# Nanobody design against an Smr domain-containing protein

The target is an Smr domain-containing protein from Eubacteriales.

Target sequence: MINRMDRVKRYGLDLSVDIHGMRAYAARCLLVQLLPLAARDRDAKVLIVIHGFHSGTVLRDMVRKELKSPFIKERRPGMTDGQTILVLNKKKQGPYL

Starting nanobody (VHH), numbered sequentially along the chain: QVQLVESGGGLVQAGGSLRLSCAASGYPRNRLFMGWFRQAPGKEREGVAAMLFAFGLMLYADSVKGRFTISRDKGKNTVYLQMDSLKPEDTATYYCAAFTQDPNGDYSEHWGQGTQVTVSS

Structure prediction before any mutation:
Amino acid sequence: MINRMDRVKRYGLDLSVDIHGMRAYAARCLLVQLLPLAARDRDAKVLIVIHGFHSGTVLRDMVRKELKSPFIKERRPGMTDGQTILVLNKKKQGPYL
Amino acid sequence: QVQLVESGGGLVQAGGSLRLSCAASGYPRNRLFMGWFRQAPGKEREGVAAMLFAFGLMLYADSVKGRFTISRDKGKNTVYLQMDSLKPEDTATYYCAAFTQDPNGDYSEHWGQGTQVTVSS
Repeated sequence: MINRMDRVKRYGLDLSVDIHGMRAYAARCLLVQLLPLAARDRDAKVLIVIHGFHSGTVLRDMVRKELKSPFIKERRPGMTDGQTILVLNKKKQGPYL
Repeated sequence: QVQLVESGGGLVQAGGSLRLSCAASGYPRNRLFMGWFRQAPGKEREGVAAMLFAFGLMLYADSVKGRFTISRDKGKNTVYLQMDSLKPEDTATYYCAAFTQDPNGDYSEHWGQGTQVTVSS
């Protein structure tokens, strides 16, 4: 029921999500559903995706090259190869989370 | 047409509890998340809690963590907000919202009419 709350955390004003160890299809489903919610967060400008790279690049490549969402304005490498920064597209003026 | 109906609001003393319900009907199959938002007079509407349909992920505003719990009824299109240890600052109109994606990839927002929660000292 409440099994994945620890994966999404506040980092300063922004948000992070840890998808390492997830199968790619599950991580994609999570991100597709999380992005519109993150875009409505009052404070967050980015979603930091922690995916790893040491045991393979499937998650990294999915996040950096394959994932499509109208809520992603821009993709940037994080401070390490195990992270990607998704700059949120916050064009919509409406209720914020 | 998606319709959301909130219920369970009311007047309660500080420290008390309320349980809000949001029943959804006419719902398309591509749901992204459902959640609760609130608005106090003179303030912007803010998110309170959200439930993503992917793998039971729940998100809470910092101001309600540990006091509010979002849940769903298995087999029904009903989402609940259990509100415990209520404070006067929780006084607001509470709105249920659902965000969906149709097969063409278009996003839609659906909102209820709101239910009033008033917490007295």

All structures and binding effects described here are computational predictions, not measurements.

## 1. Tyr107 to Lys

The first design changes Tyr107 to Lys in the binder's CDR3, and the predicted effect is negative. An aromatic ring gives way to a flexible, positively charged chain. Neither version has a reliably modelled binding position, so no contact can be blamed. The starting sequence remains the incumbent, the best design so far.

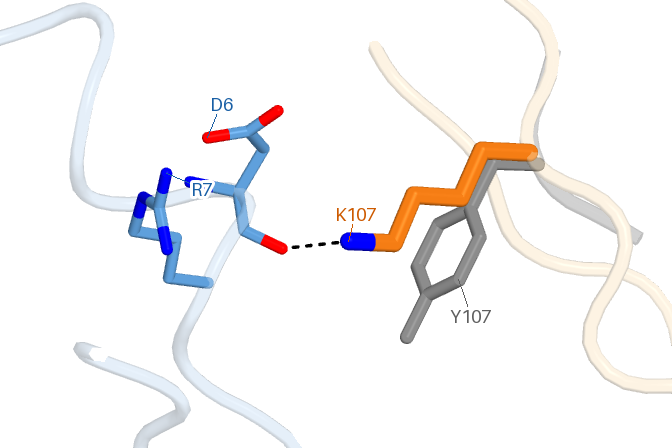
Tyr107 to Lys near target Asp6 and Arg7, with the old binder overlaid on the new pose, the old side chain in gray, the new one in orange and target residues in blue. Only one of the repeated predictions is pictured each time, with dashes for its possible hydrogen bonds; the text counts only contacts that most of the models share.

## 2. Leu52 to Val

Changing Leu52 to Val in CDR2 leaves predicted binding about the same. The side chain is shorter but still hydrophobic. Placement on the target is uncertain with either residue, and the incumbent stands.

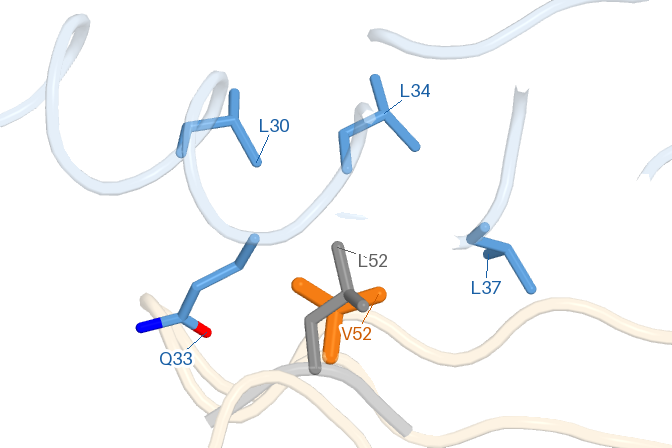
Leu52 to Val, with target Leu30, Gln33, Leu34 and Leu37.

## 3. Tyr107 to Gln

With Tyr107 to Gln in CDR3, the design is expected to be a weaker binder, and Tyr stays. There are no dependable contacts to compare. Since both neutral Gln and charged Lys fall short, losing the aromatic ring may be the common cost.

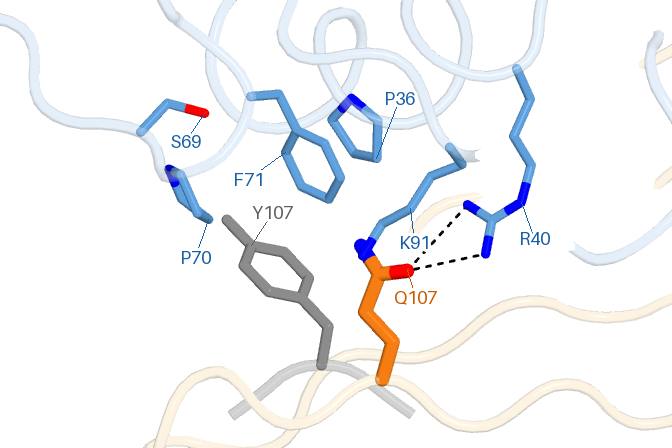
Tyr107 to Gln, with target Pro36, Arg40, Ser69, Pro70, Phe71 and Lys91.

## 4. Met58 to Leu

Met58 to Leu, in CDR2, has an essentially neutral predicted effect. A branched hydrophobic chain replaces a flexible one of similar size, and the binding position remains unresolved. The substitution is not kept.

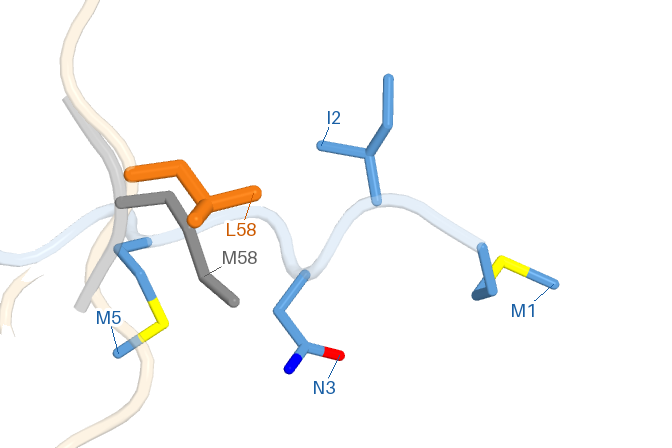
Met58 to Leu, with target Met1, Ile2, Asn3 and Met5.

## 5. Glu109 to Phe

For Glu109 to Phe in CDR3, the predicted effect is negative. The substitution removes a negative charge and adds a bulky ring, either of which could matter. Neither design docks convincingly enough to tell, and the incumbent keeps Glu.

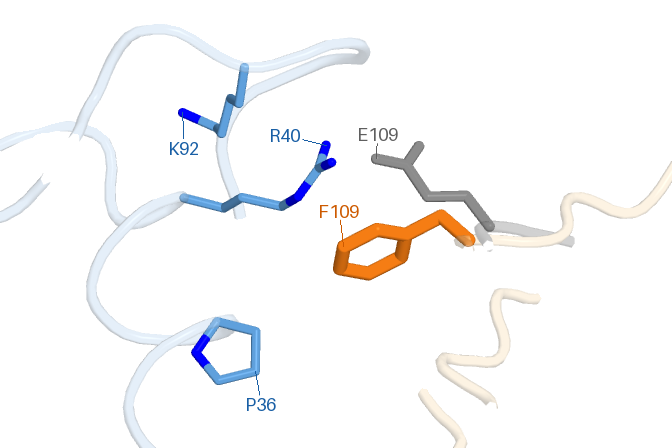
Glu109 to Phe, with target Pro36, Arg40 and Lys92.

## 6. Leu52 to Met

Leu52 to Met makes little difference to predicted binding. This CDR2 position appears to accept an unbranched hydrophobic chain too, although the complex is still too uncertain to assign contacts. Leu is retained.

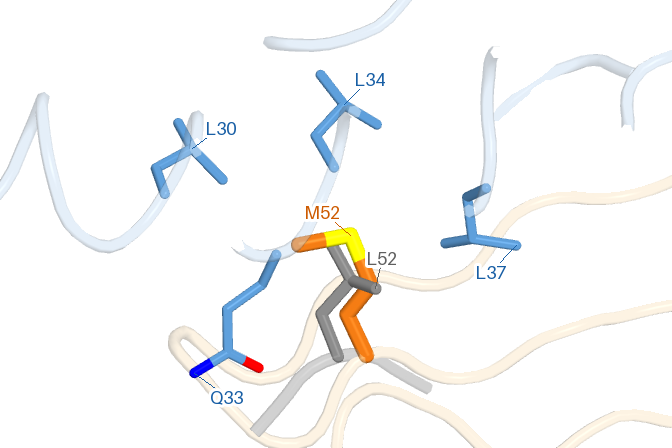
Leu52 to Met, with target Leu30, Gln33, Leu34 and Leu37.

## 7. Leu52 to Tyr

The design carrying Leu52 to Tyr in CDR2 is expected to be a weaker binder and is set aside. Given that Val and Met are tolerated, the rigid ring or its polar hydroxyl may suit the position poorly. No trustworthy model of the complex is available to check this.

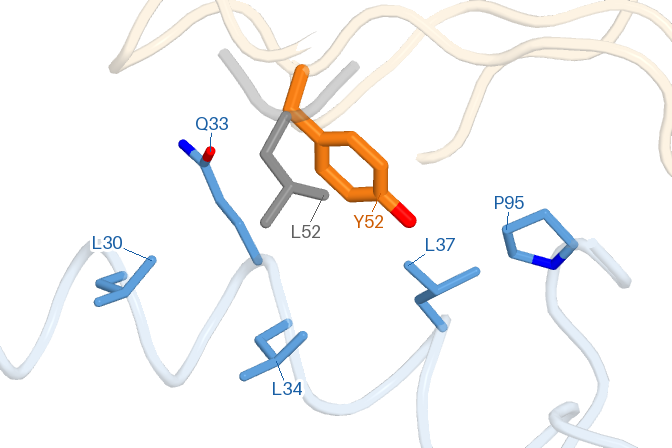
Leu52 to Tyr, with target Leu30, Gln33, Leu34, Leu37 and Pro95.

## 8. Ala54 to Gly

Predicted binding is about level after Ala54 to Gly in CDR2. The substitution removes a methyl group and gives the backbone more freedom. The incumbent's contacts are unknown, and Gly54 makes no consistent contact with the target. Ala stays.

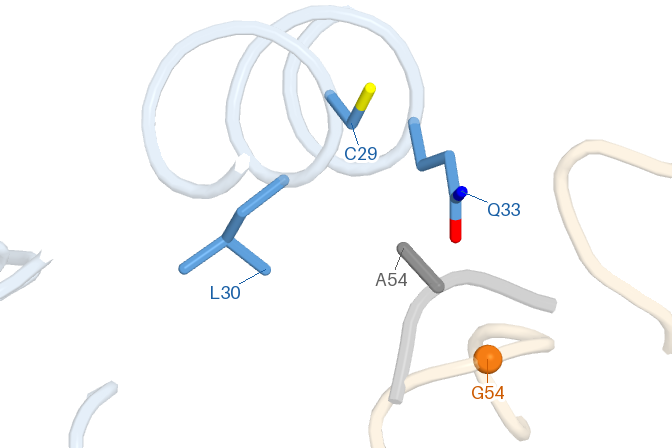
Ala54 to Gly, with target Cys29, Leu30 and Gln33.

## 9. Met58 to Ile

Met58 to Ile in CDR2 produces no appreciable predicted change and is not adopted. Binding geometry is unsettled for both versions. With Met, Leu and Ile faring alike, this position seems indifferent to the shape of a medium-sized hydrophobic side chain.

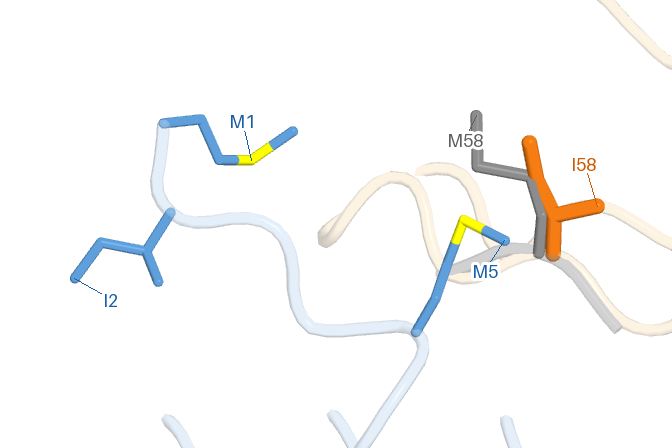
Met58 to Ile, with target Met1, Ile2 and Met5.

## 10. Leu52 to Ile

The predicted effect of Leu52 to Ile, in CDR2, is neutral. Moving the branch closer to the backbone still gives no well-defined complex. Val, Met and Ile all roughly match Leu, which suggests that a nonaromatic hydrophobic chain is enough here. The starting sequence is still the incumbent.

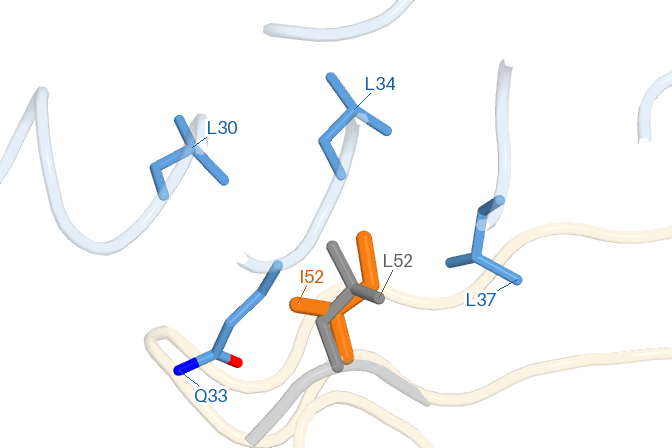
Leu52 to Ile, with target Leu30, Gln33, Leu34 and Leu37.

## 11. Ala54 to Asp

With Ala54 to Asp in CDR2, the design is expected to be a much stronger binder, and it becomes the incumbent. The Ala version has no reliable placement, whereas Asp54 packs against Gln33 in a target helix and hydrogen bonds to it through both backbone and side chain.

A carboxylate is a good acceptor for the amide NH₂ of glutamine, an interaction that neither the Ala nor the Gly side chain can offer. This pairing plausibly helps anchor CDR2 on the helix.

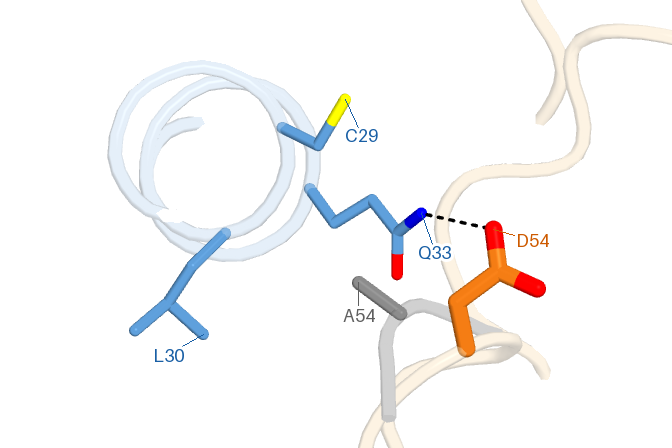
Ala54 to Asp, with target Cys29, Leu30 and Gln33.

## 12. Leu32 to Phe

Leu32 to Phe in CDR1 has a negative predicted effect. The binder's Leu32 rests against target Gln33, but Phe only grazes it. The backbone hydrogen bonds from binder Phe53 and Asp54 to Gln33 also disappear. The larger ring probably disturbs the way the neighboring loops close around that glutamine, and Leu is retained.

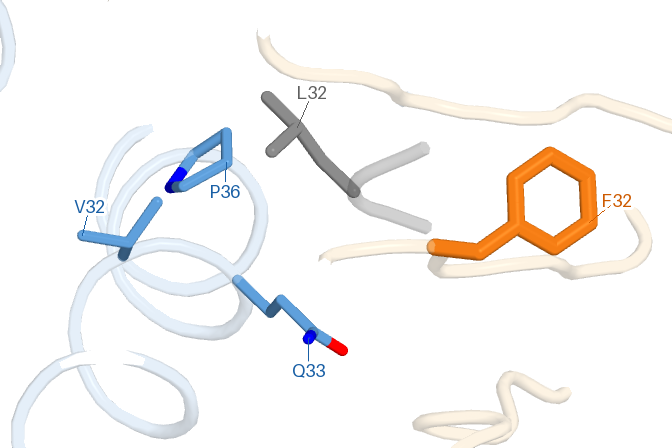
Leu32 to Phe, with target Val32, Gln33 and Pro36.

## 13. Asp54 to Ile

Changing Asp54 to Ile in CDR2 gives a design expected to be a weaker binder. Ile preserves the packing and the backbone hydrogen bond with target Gln33, but cannot form the side-chain hydrogen bond.

Other contacts rearrange. Binder Arg45 gains packing with target Leu97, and binder Phe55 with target Met22 and Ala26. Meanwhile, binder Phe37 and Ala50 lose their packing with target Pro95 and Leu97, respectively, and binder Gly47 loses its backbone hydrogen bond to target Tyr96. The result supports a need for a polar partner for Gln33, though these more distant losses may contribute. Asp stays.

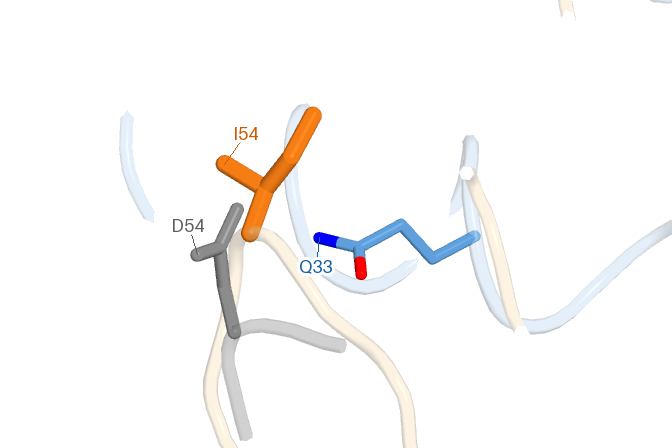
Asp54 to Ile, with target Gln33.

## 14. Leu32 to Tyr

For Leu32 to Tyr in CDR1, the predicted effect is negative, so the incumbent stands. Tyr keeps the contact with target Gln33 and also reaches target Val32. Binder Leu59 and Tyr107 pick up packing with target Val8 and Pro36, respectively, while binder Ala50 loses target Leu97.

As with Phe, the backbone hydrogen bonds from binder Phe53 and Asp54 to Gln33 are lost. Extra packing apparently does not make up for disrupting them.

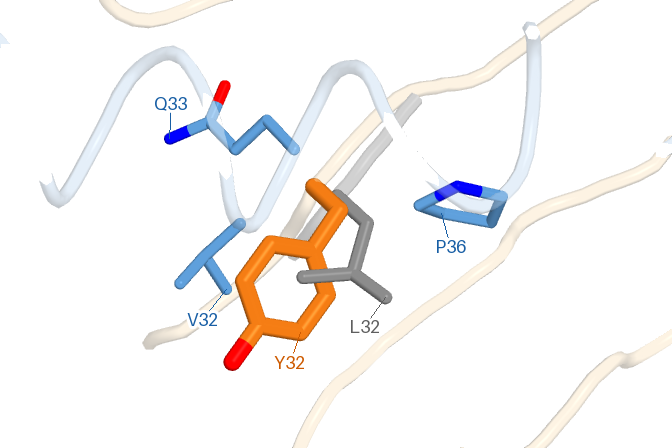
Leu32 to Tyr, with target Val32, Gln33 and Pro36.

## 15. Leu57 to Ile

Leu57 to Ile in CDR2 has a large positive predicted effect, and this design is the new incumbent. Leu contacts Val8 on a target strand, while Ile keeps that contact and adds Leu30 on the helix. Nearby, binder Leu59 gains packing with target Leu15, although binder Ala50 loses target Leu97.

The two residues have the same size, so shape is the likely explanation. Branching next to the backbone may let Ile fit more closely into the hydrophobic surface between strand and helix.

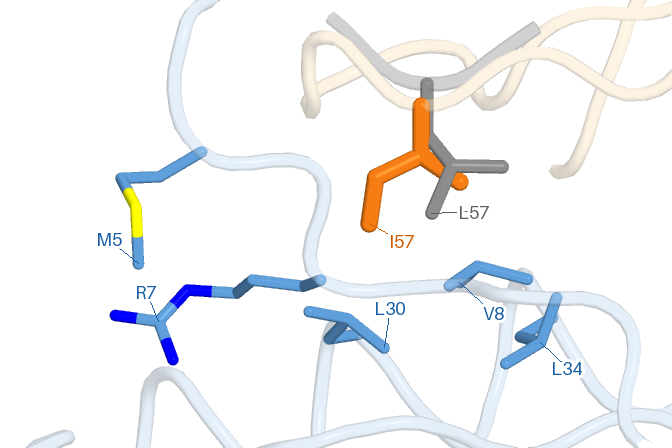
Leu57 to Ile, with target Met5, Arg7, Val8, Leu30 and Leu34.

## 16. Leu59 to Gly

The design with Leu59 to Gly in CDR2 is expected to be a weaker binder. Leu59 sits against a hydrophobic cluster formed by target Leu15, Leu37 and Leu97, whereas Gly only brushes target Met1 and Met5.

The binder also shifts on the target. Its Ile57 loses target Leu30 and picks up Met5, and its Phe37 meets target Leu97. Removing the side chain probably leaves the cluster poorly filled and costs the binder a support for its position. Leu is kept.

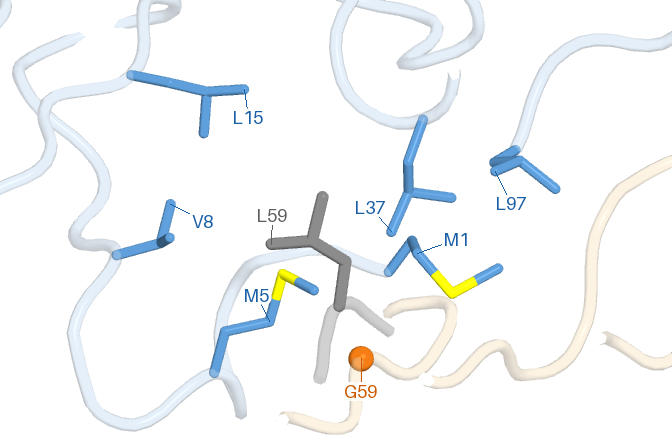
Leu59 to Gly, with target Met1, Met5, Val8, Leu15, Leu37 and Leu97.

## 17. Glu109 to Asp

The predicted effect of Glu109 to Asp in CDR3 is positive, and the substitution joins the incumbent. Both acids form a salt bridge with target Arg40. With Asp, binder Phe33 also packs against Arg40, and binder Phe99 against target Phe71.

Asp is one methylene shorter, which may draw the surfaces together while preserving the charge pair. The earlier setback with Phe at this position is consistent with a need for an acid.

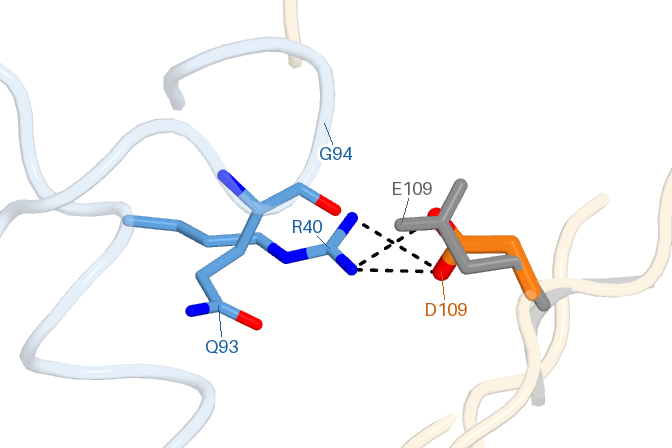
Glu109 to Asp, with target Arg40, Gln93 and Gly94.

## 18. Leu32 to Ile

Leu32 to Ile in CDR1 yields a design expected to be a weaker binder, and it is not carried forward. Both residues pack against target Gln33 and Pro36, so the contacts do not explain the difference. Because Ile, Phe and Tyr all fall short, the position may depend on the particular shape of Leu as well as its size.

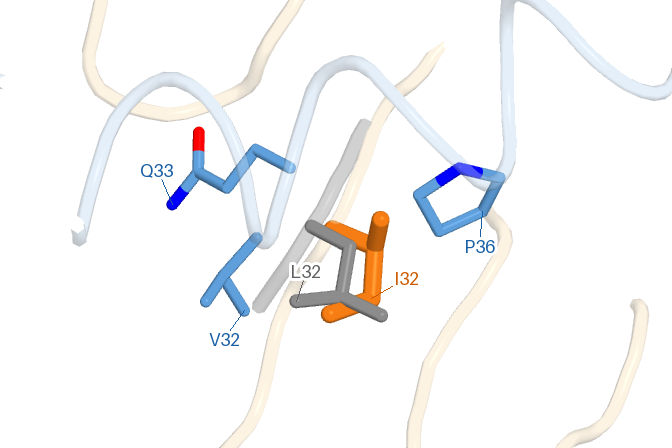
Leu32 to Ile, with target Val32, Gln33 and Pro36.

## Final design

The best design overall is design 17, which combines Ala54 to Asp, Leu57 to Ile and Glu109 to Asp. It is expected to be a much stronger binder than the starting nanobody, and its interface is modelled with confidence.

Final sequence: QVQLVESGGGLVQAGGSLRLSCAASGYPRNRLFMGWFRQAPGKEREGVAAMLFDFGIMLYADSVKGRFTISRDKGKNTVYLQMDSLKPEDTATYYCAAFTQDPNGDYSDHWGQGTQVTVSS

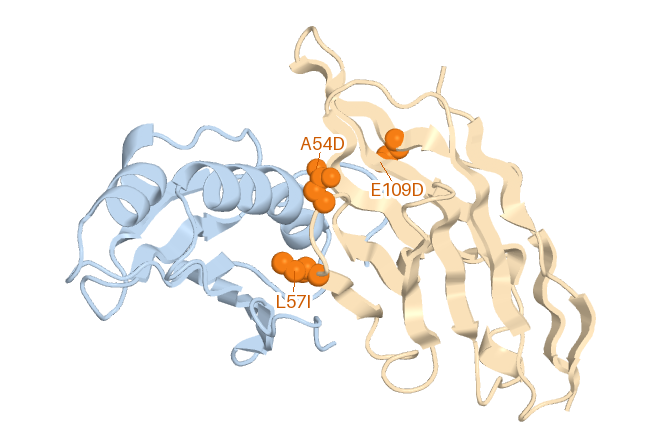
The whole final complex, with the target in pale blue, the binder in pale orange and the side chains that differ from the start as orange spheres.

## What the target wants from a binder

The predictions favor hydrogen bonding around target Gln33. Binder Arg31, Phe53 and Asp54 all engage it through their backbones, and Asp54 adds a side-chain bond. Asp is preferred over Ala or Ile at position 54. Leu is favored at binder position 32, where aromatic replacements disrupt this network and even Ile fares worse.

On the adjacent hydrophobic surface, the predictions favor aliphatic side chains: Ile57 against target Val8 and Leu30, and Leu59, rather than Gly, against target Leu15, Leu37 and Leu97. Binder Leu52 covers target Leu30, Gln33, Leu34 and Leu37. Val, Met and Ile appear acceptable there and Tyr does not, though those comparisons come from designs with uncertain placement.

In CDR3, the predictions favor a short acid at position 109 opposite target Arg40, with aromatic packing nearby. Binder Phe99 meets target Pro36, Arg40 and Phe71, while binder Tyr107 meets target Pro70 and Phe71. The early designs argue against Lys or Gln at 107 and Phe at 109.

The modelled interface also uses the framework. Binder Phe37, Arg45 and Trp111 surround target Pro95, binder Gly47 pairs its backbone with that of target Tyr96, and binder Glu46 forms a salt bridge with target Arg42. Binder Asp62 lies close to the like-charged target Asp43, a possible liability. None of these framework positions is varied here, so their individual contributions remain unknown.